Client: The target is a DUF86 domain-containing protein, possibly just one domain of it, and my starting design is a 71-residue minibinder.

Target sequence: MKRAIRIYVDDIIEYMGRATTYIEGLSFSEFSTDQKTSDAAIRCLEVIGEATKQIPEEVRARYPSIPWRAMAGMRDKIIHSYFTVDYEAVWLVIKEDIPELEPLLKQIRDSYADGNE

Starting binder sequence: MSEVEELLEEAREEVREYRERRRRARARGSSERPPGHGSAAWKALAILNMEDEASEELREEVEELIEELRQ

Co-folded model of the target and the binder:
């Protein structure tokens, strides 16, 4: 059934919104030096990645402009300190990519409205 | 070609197109916001996140792409 797809798409949209809200009104310098905020934003991208992994290929094929592979590539960085977070890349994803992608995700969500198909 | 290399090639192309559009907008004297750079930033971030043992060369290439997106 397609109800699970709607749930994962809703999660993607919710966490795109959270990430946007968390950095709203900040400069990059403020973002990159505020560890609480930057950690919260990175966690949003990790949640988005987990939800994206659950989107079936047939759905992904309908929206080829969405970078499904890149979105799904975010991993939890819970334990290893070897990985250096590129705060600039995170910042650009939230400031530049998400505003263009969020409307597309809402179109997908609406195609799976409750009680349809 | 590996999944990482495919993402890198896609990101390079997107950055190239973005910078060309931005250059044209500046030549017109437009104050309009340029079109977004597609998904190049997300692709760059994913490459860094997917490769636990990314080579120094790969990391430098990705960091260069990110810097180009800033400009």
């Amino acid at each position: 059934m397609k109800r699970a797809i709607r749930i994962y798409v809703d999660d993607i949209i919710e966490y795109m919104g959270r990430a946007t809200t968390y950095i709203e009104g900040l400069s990059f310098s403020e973002f990159s030096t505020d560890q609480k905020t930057s950690d919260a934003a990175i966690r949003c991208l990790e949640v988005i990645g987990e939800a994206t992994k659950q989107i079936p290929e047939e759905v992904r094929a309908r929206y080829p402009s969405i970078p499904w592979r890149a979105m799904a590539g975010m991993r939890d960085k819970i334990i290893h300190s070897y990985f250096t977070v590129d705060y600039e890349a995170v910042w650009l994803v939230i400031k530049e990519d998400i505003p263009e992608l969020e409307p597309l995700l809402k179109q997908i969500r609406d195609s799976y409205a409750d009680g349809n198909e | 070609m590996s999944e990482v290399e495919e993402l890198l090639e896609e990101a390079r192309e997107e950055v190239r197109e973005y910078r060309e559009r931005r250059r044209r907008a500046r030549a017109r004297g437009s104050s309009e916001r340029p079109p977004g750079h597609g998904s190049a930033a997300w692709k760059a971030l994913a490459i860094l996140n997917m490769e636990d043992e990314a080579s120094e060369e790969l990391r430098e290439e990705v960091e260069e792409l990110i810097e180009e997106l800033r400009q």

What is the site like?

Consultant: It is mostly helical, with a hydrophobic pocket lined by the target's Met16, Leu45, Ile48, Met71, Ile98 and Leu101, and charged residues nearby. The binder's second helix lies across it. Every structure and binding effect I describe is computed, not measured. Each trial edits the parent sequence, the best binder so far.

Client: How would you describe the impact of E10D, L45Q, A46K and E63L on binding?

Consultant: Strongly negative, most likely; no reliable complex is predicted. The binder's Leu45 rests on the target's Met74, Ala89, Val90 and Val93, a greasy surface that probably suits glutamine poorly. Lysine may also crowd the target's Ala70, though four simultaneous edits obscure the cause.

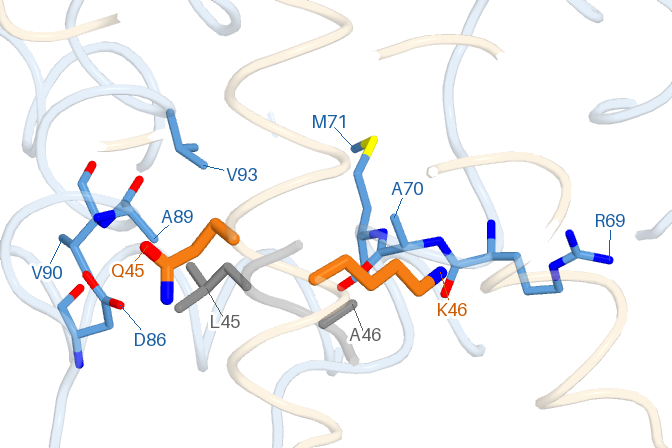
L45Q and A46K overlaid on the parent pose near target Ala70, Ala89, Val90 and Val93, with old side chains gray, new ones orange and target residues blue. Only one of the repeated predictions is pictured each time, with dashes for its possible hydrogen bonds; the text counts only contacts that most of the models share.

Client: What do A40E and N49H do to the binder's affinity?

Consultant: They lower predicted affinity sharply, leaving the pose uncertain. The binder's Asn49 touches target Met74 and hydrogen-bonds to the backbone of target Arg75, which histidine may not reproduce. Glutamate at 40 could also repel the target's Asp97.

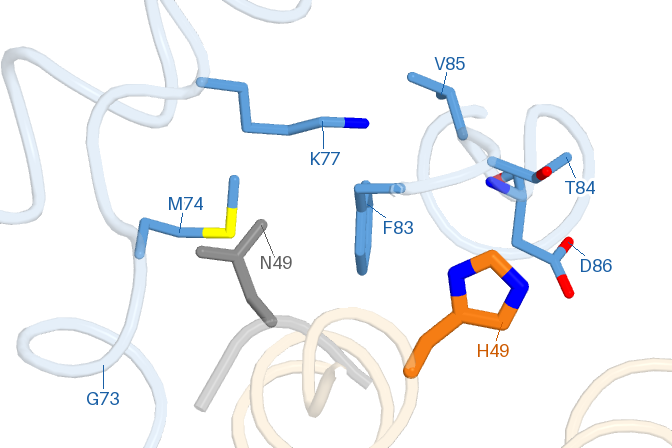
N49H overlaid on the parent pose near target Met74, Lys77 and Phe83.

Client: Are W42R and D52E harmful or helpful to the complex?

Consultant: Very harmful in the prediction, with no dependable pose. The binder's Trp42 fills the hydrophobic pocket, where arginine would bury a charge and sacrifice the broad ring. That is the likelier cause, since the binder's Asp52 makes no lasting contact.

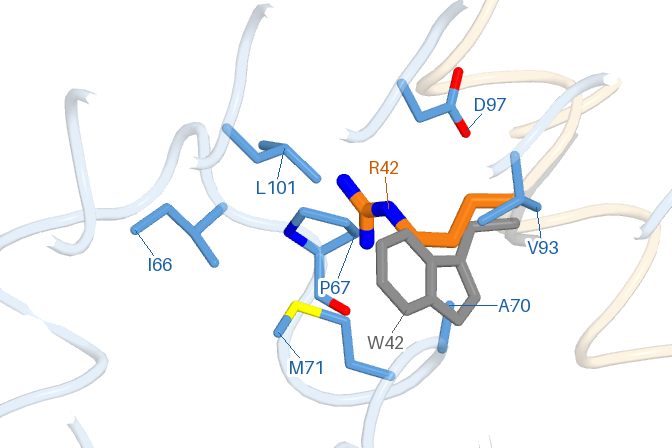
W42R overlaid on the parent pose near target Met71, Val93 and Leu101.

Client: What is the impact of E10P with L48A?

Consultant: Strongly negative, most likely, and the binder's placement becomes unclear. Proline removes Glu10's salt bridge to the target's Arg69 and may distort the binder's first helix. Alanine shortens a side chain that leans on target Asp86.

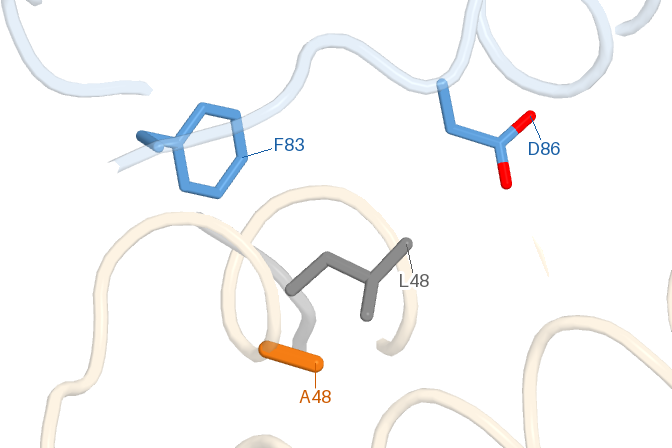
L48A overlaid on the parent pose near target Phe83 and Asp86.

Client: What do E10L and R59N do to affinity?

Consultant: The computed affinity falls steeply, and no convincing pose emerges. Leucine suits a helix but cannot pair with the target's Arg69. The binder's Arg59 has no stable target contact, so I suspect the missing negative charge.

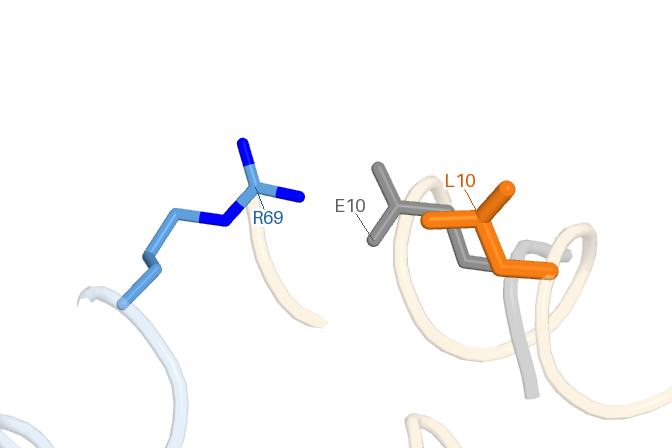
E10L overlaid on the parent pose beside target Arg69.

Client: Are K43Y and L58E harmful or helpful?

Consultant: Very harmful, as modelled, with the pose in doubt. The binder's Lys43 lies against target Ala70, where a rigid ring may fit less easily than a flexible chain. Its Leu58 makes no regular contact with the target.

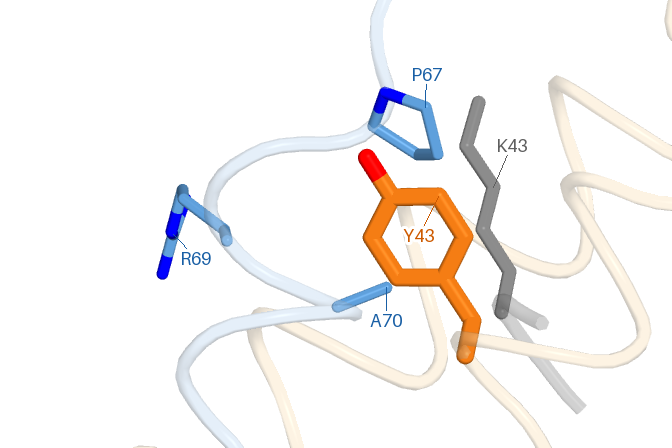
K43Y near target Pro67, Arg69 and Ala70.

Client: How would you describe the impact of E10L with R70Q?

Consultant: Strongly negative, most likely, without a trustworthy pose. Two salt bridges are removed: binder Glu10 to target Arg69, and binder Arg70 to target Glu88. Both variants carrying E10L fare badly, so this says little about glutamine itself.

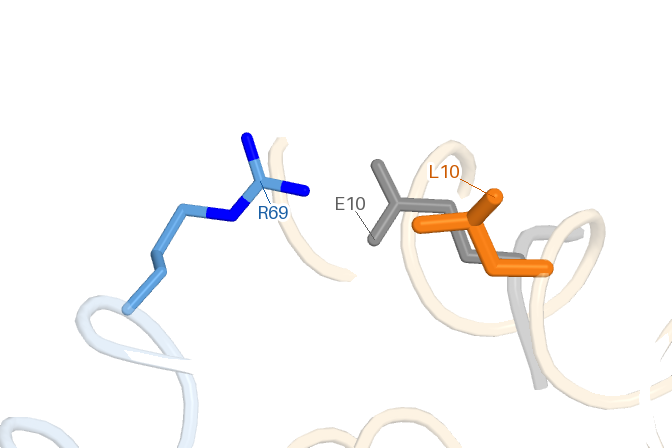
E10L overlaid on the parent pose next to target Arg69.

Client: What do H37K and N49Y do to affinity?

Consultant: They greatly lower predicted affinity, and the complex is unresolved. The binder's His37 rests on target Glu96 and hydrogen-bonds to target Asp97. Lysine complements those charges but may miss the geometry. Tyrosine, like histidine, may fit awkwardly at 49.

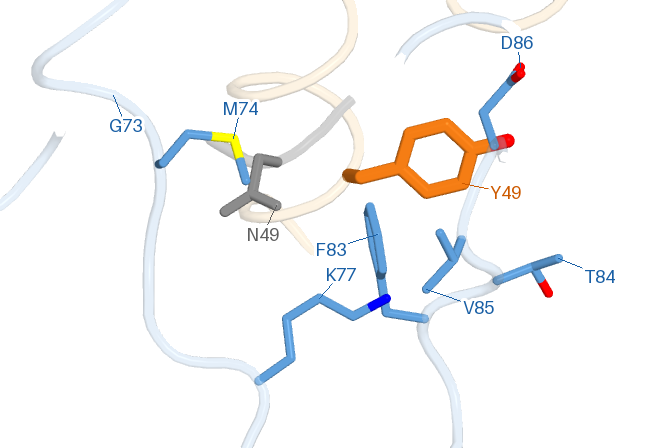
N49Y overlaid on the parent pose near target Met74, Lys77 and Phe83.

Client: Do A41S and L45N harm or help the complex?

Consultant: They are predicted to harm it badly, leaving no credible pose. The binder's Ala41 meets target Leu92 and Val93, beside the patch under its own Leu45. Both replacements are polar, and probably give up water without finding hydrogen-bond partners.

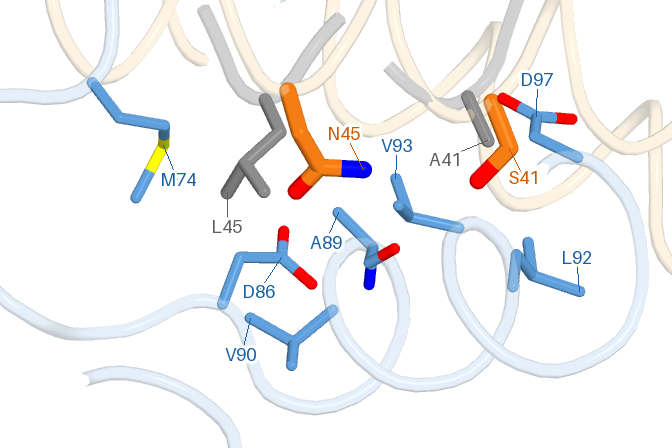
L45N and A41S overlaid on the parent pose near target Met74, Leu92 and Val93.

Client: What is the impact of G36K, A40Y, W42V and R59V?

Consultant: Strongly negative, most likely, with no settled pose. Valine is hydrophobic but would leave much of the tryptophan's pocket empty. Replacing the binder's Gly36 could also disturb its backbone hydrogen bond to target Glu100.

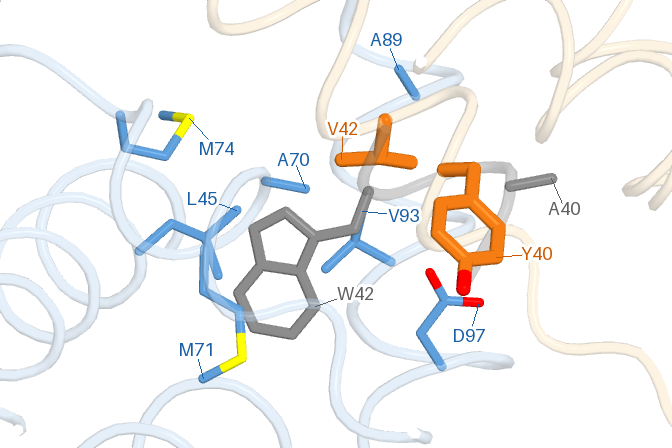
W42V and A40Y overlaid on the parent pose near target Met71, Val93 and Asp97.

Client: What do R28A and R70M do to affinity?

Consultant: They raise predicted affinity, and this variant becomes the parent sequence. The binder's Met70 gives up arginine's salt bridge but still touches target Glu88 and Leu92, and adds Trp91. Hydrophobic contact plausibly compensates. Binder position 28 stays out of contact, while its Arg33 gains a salt bridge to target Glu96, so the credit cannot be assigned to one edit.

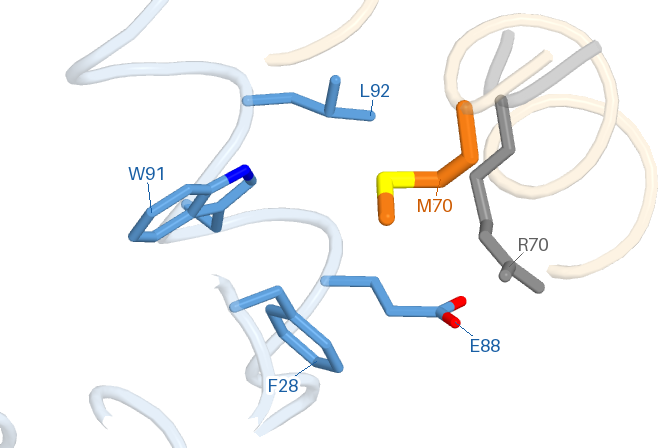
R70M among target Phe28, Glu88, Trp91 and Leu92.

Client: Are K43Q and I66F harmful or helpful?

Consultant: Very harmful, in the prediction, with no reliable pose. The binder's Ile66 sits against target Glu88 and Ala89, where phenylalanine may be too bulky. Glutamine also changes the side chain covering target Ala70.

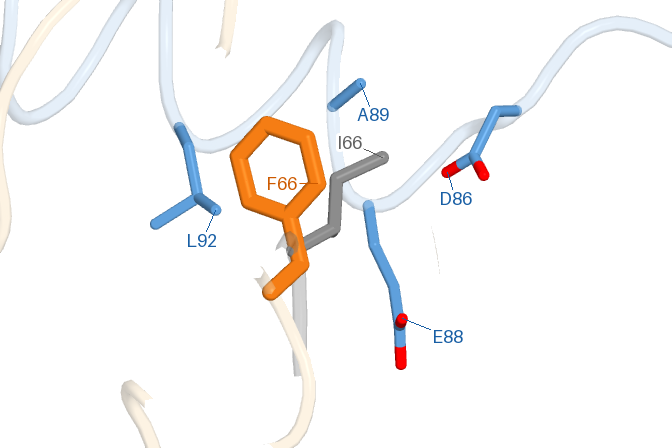
I66F overlaid on the parent pose near target Glu88, Ala89 and Leu92.

Client: How would you describe the impact of L7I and L48M?

Consultant: Strongly negative, most likely, and the pose becomes uncertain. In the parent, binder Leu7 touches target Arg69 and binder Leu48 touches target Asp86. Both swaps are conservative, and those contacts don't explain so large a drop.

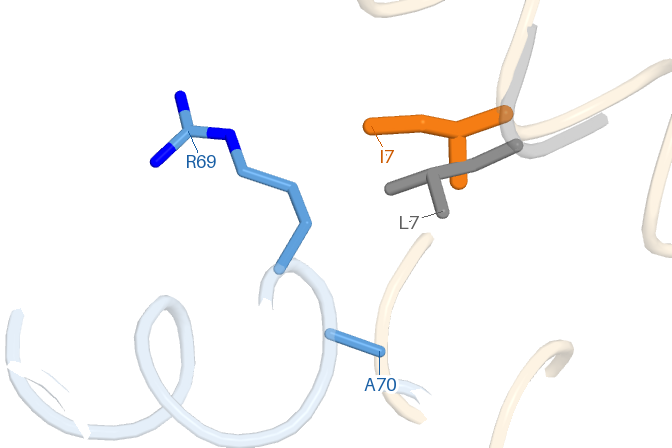
L7I overlaid on the parent pose near target Arg69 and Ala70.

Client: What do E32R, N49L, L58E and E63R do to affinity?

Consultant: They raise the computed affinity, and all four enter the parent sequence. The binder's Asn49 only grazes the target in the outgoing parent, whereas leucine settles against target Met74, Ile78 and Phe83. E63R removes a negative charge near target Asp86. Both plausibly help, while binder positions 32 and 58 stay out of contact. Carrying L58E here also points suspicion toward K43Y in their earlier pairing.

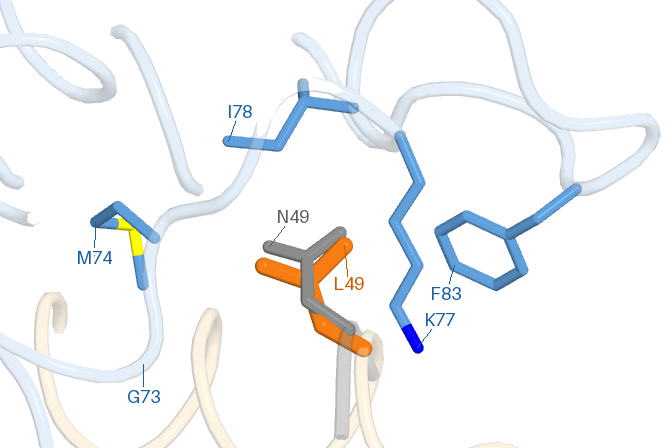
N49L among target Met74, Lys77, Ile78 and Phe83.

Client: Are Y18W and S39G harmful or helpful?

Consultant: Helpful, as modelled, so both join the parent sequence. Binder position 18 stays off the target, and glycine only brushes target Pro67, which serine rested on. The binder's His37 gains a hydrogen bond to target Glu96 and its Met50 reaches target Lys77, but its Gly36 loses target Glu100 and its Leu49 loses target Phe83. Glycine may let the loop resettle, though the contacts offer no clear explanation.

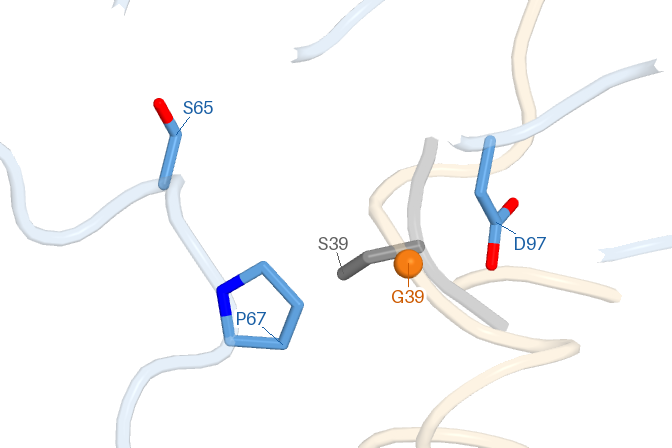
S39G near target Ser65, Pro67 and Asp97.

Client: What is the impact of A40Y with I66R?

Consultant: Strongly negative, most likely. The binder's Arg66 forms salt bridges with target Asp86 and Glu88, but no longer covers target Ala89, and Tyr40 merely skims target Asp97. The binder's His37 loses both hydrogen bonds, and its Leu69 leaves target Leu92. New charge pairs apparently do not offset these losses.

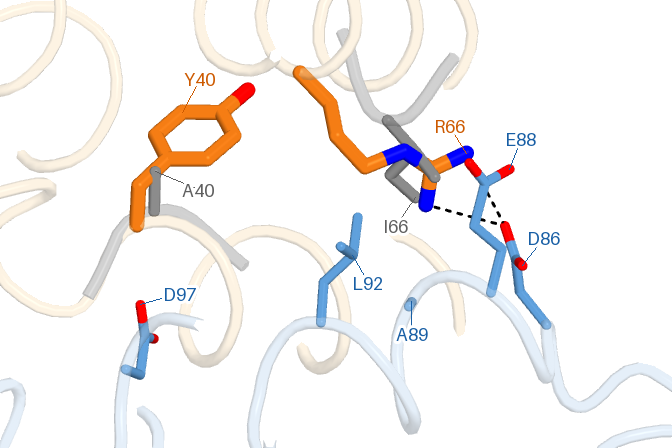
I66R and A40Y near target Asp86, Glu88, Ala89 and Asp97.

Client: What do E3T, R33V, G36N and L45M do to affinity?

Consultant: They lower predicted affinity. The binder's Met45 keeps leucine's contacts and adds target Leu45 and Val93. However, valine loses Arg33's salt bridge to target Glu96, and threonine loosens the contact with target Arg69. The binder's His37 trades target Glu96 and Asp97 for Glu100, so the loop may matter more here than the methionine.

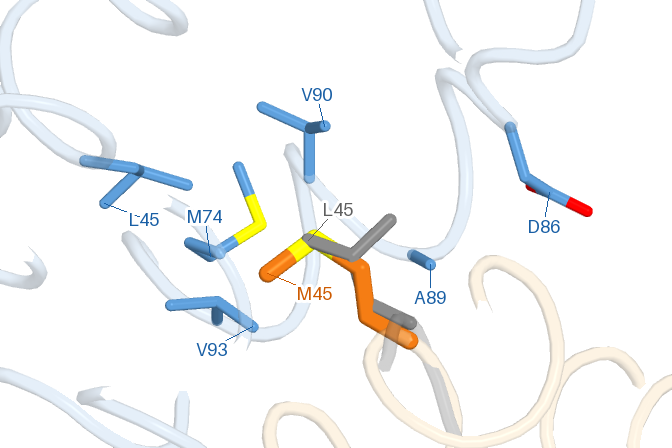
Binder L45M among target Leu45, Met74, Val90 and Val93.

Client: Are A46N, L49N, E51P and S55T harmful or helpful?

Consultant: Very harmful, by the prediction. The binder's Asn46 hydrogen-bonds to the backbone of target Ala70, but neither it nor Asn49 keeps the packing against target Lys77, and contact with target Ile78 weakens. Proline swaps Glu51's hydrogen bond to target Ser81 for contact with target Phe83. Lost nonpolar packing is a plausible contributor.

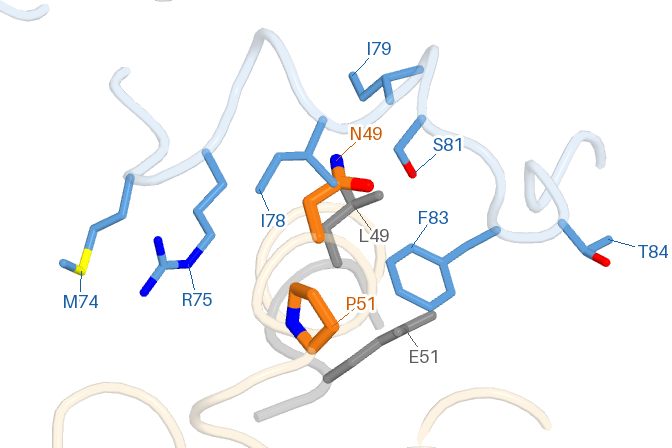
L49N and E51P near target Ile78, Ser81 and Phe83.

Client: How would you describe the impact of E6D, A40L, L49A and E51A?

Consultant: Negative, most likely. The binder's Asp6 keeps the salt bridge to target Arg69, and Leu40 adds little. The two alanines give up the contacts with target Ile78 and Ser81, and the binder's His37 again loses its hydrogen bonds. Those losses probably outweigh new contacts from the binder's Leu7 and Leu45.

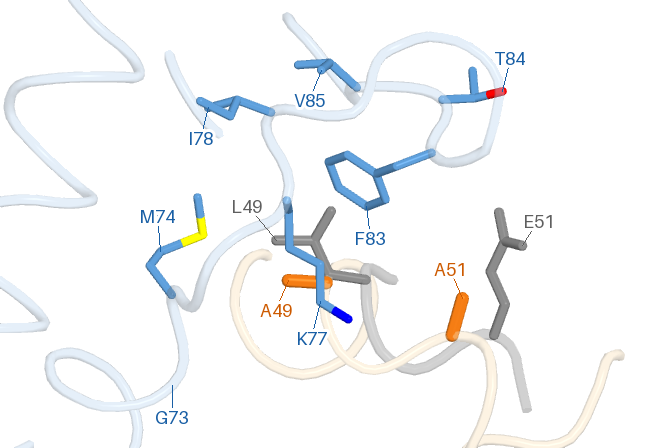
L49A and E51A near target Lys77, Ile78 and Phe83.

Client: Which design comes out best overall?

Consultant: The one carrying Y18W, R28A, E32R, S39G, N49L, L58E, E63R and R70M. It is predicted to bind far better than the start, with a confidently modelled interface.

Final binder sequence: MSEVEELLEEAREEVREWRERRRRARAAGSSRRPPGHGGAAWKALAILLMEDEASEEEREEVRELIEELMQ

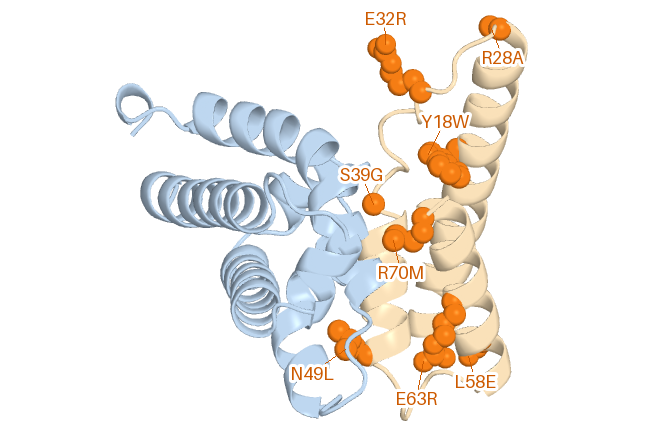
The final complex, with the target pale blue, the binder pale orange and side chains that differ from the start as orange spheres.

Client: What does this target want from a binder?

Consultant: The predictions favor a hydrophobic core on the binder's second helix: Trp42 in the pocket, small Ala41 and Ala46, Leu45 over target Met74, Ala89 and Val90, and Leu49 against target Lys77 and Ile78. On the binder's third helix, they favor Ile66, Leu69 and Met70, covering target Ala89, Trp91 and Leu92.

Around that core, they favor acids at binder positions 6 and 10 facing target Arg69, binder Arg33 and His37 engaging target Glu96 and Asp97, and binder Glu51 reaching target Ser81. They disfavor polar replacements in the core, shrinking Trp42 or Leu49, and larger side chains at binder positions 40 and 66. Since every trial combines edits, these preferences are inferences from the overall pattern.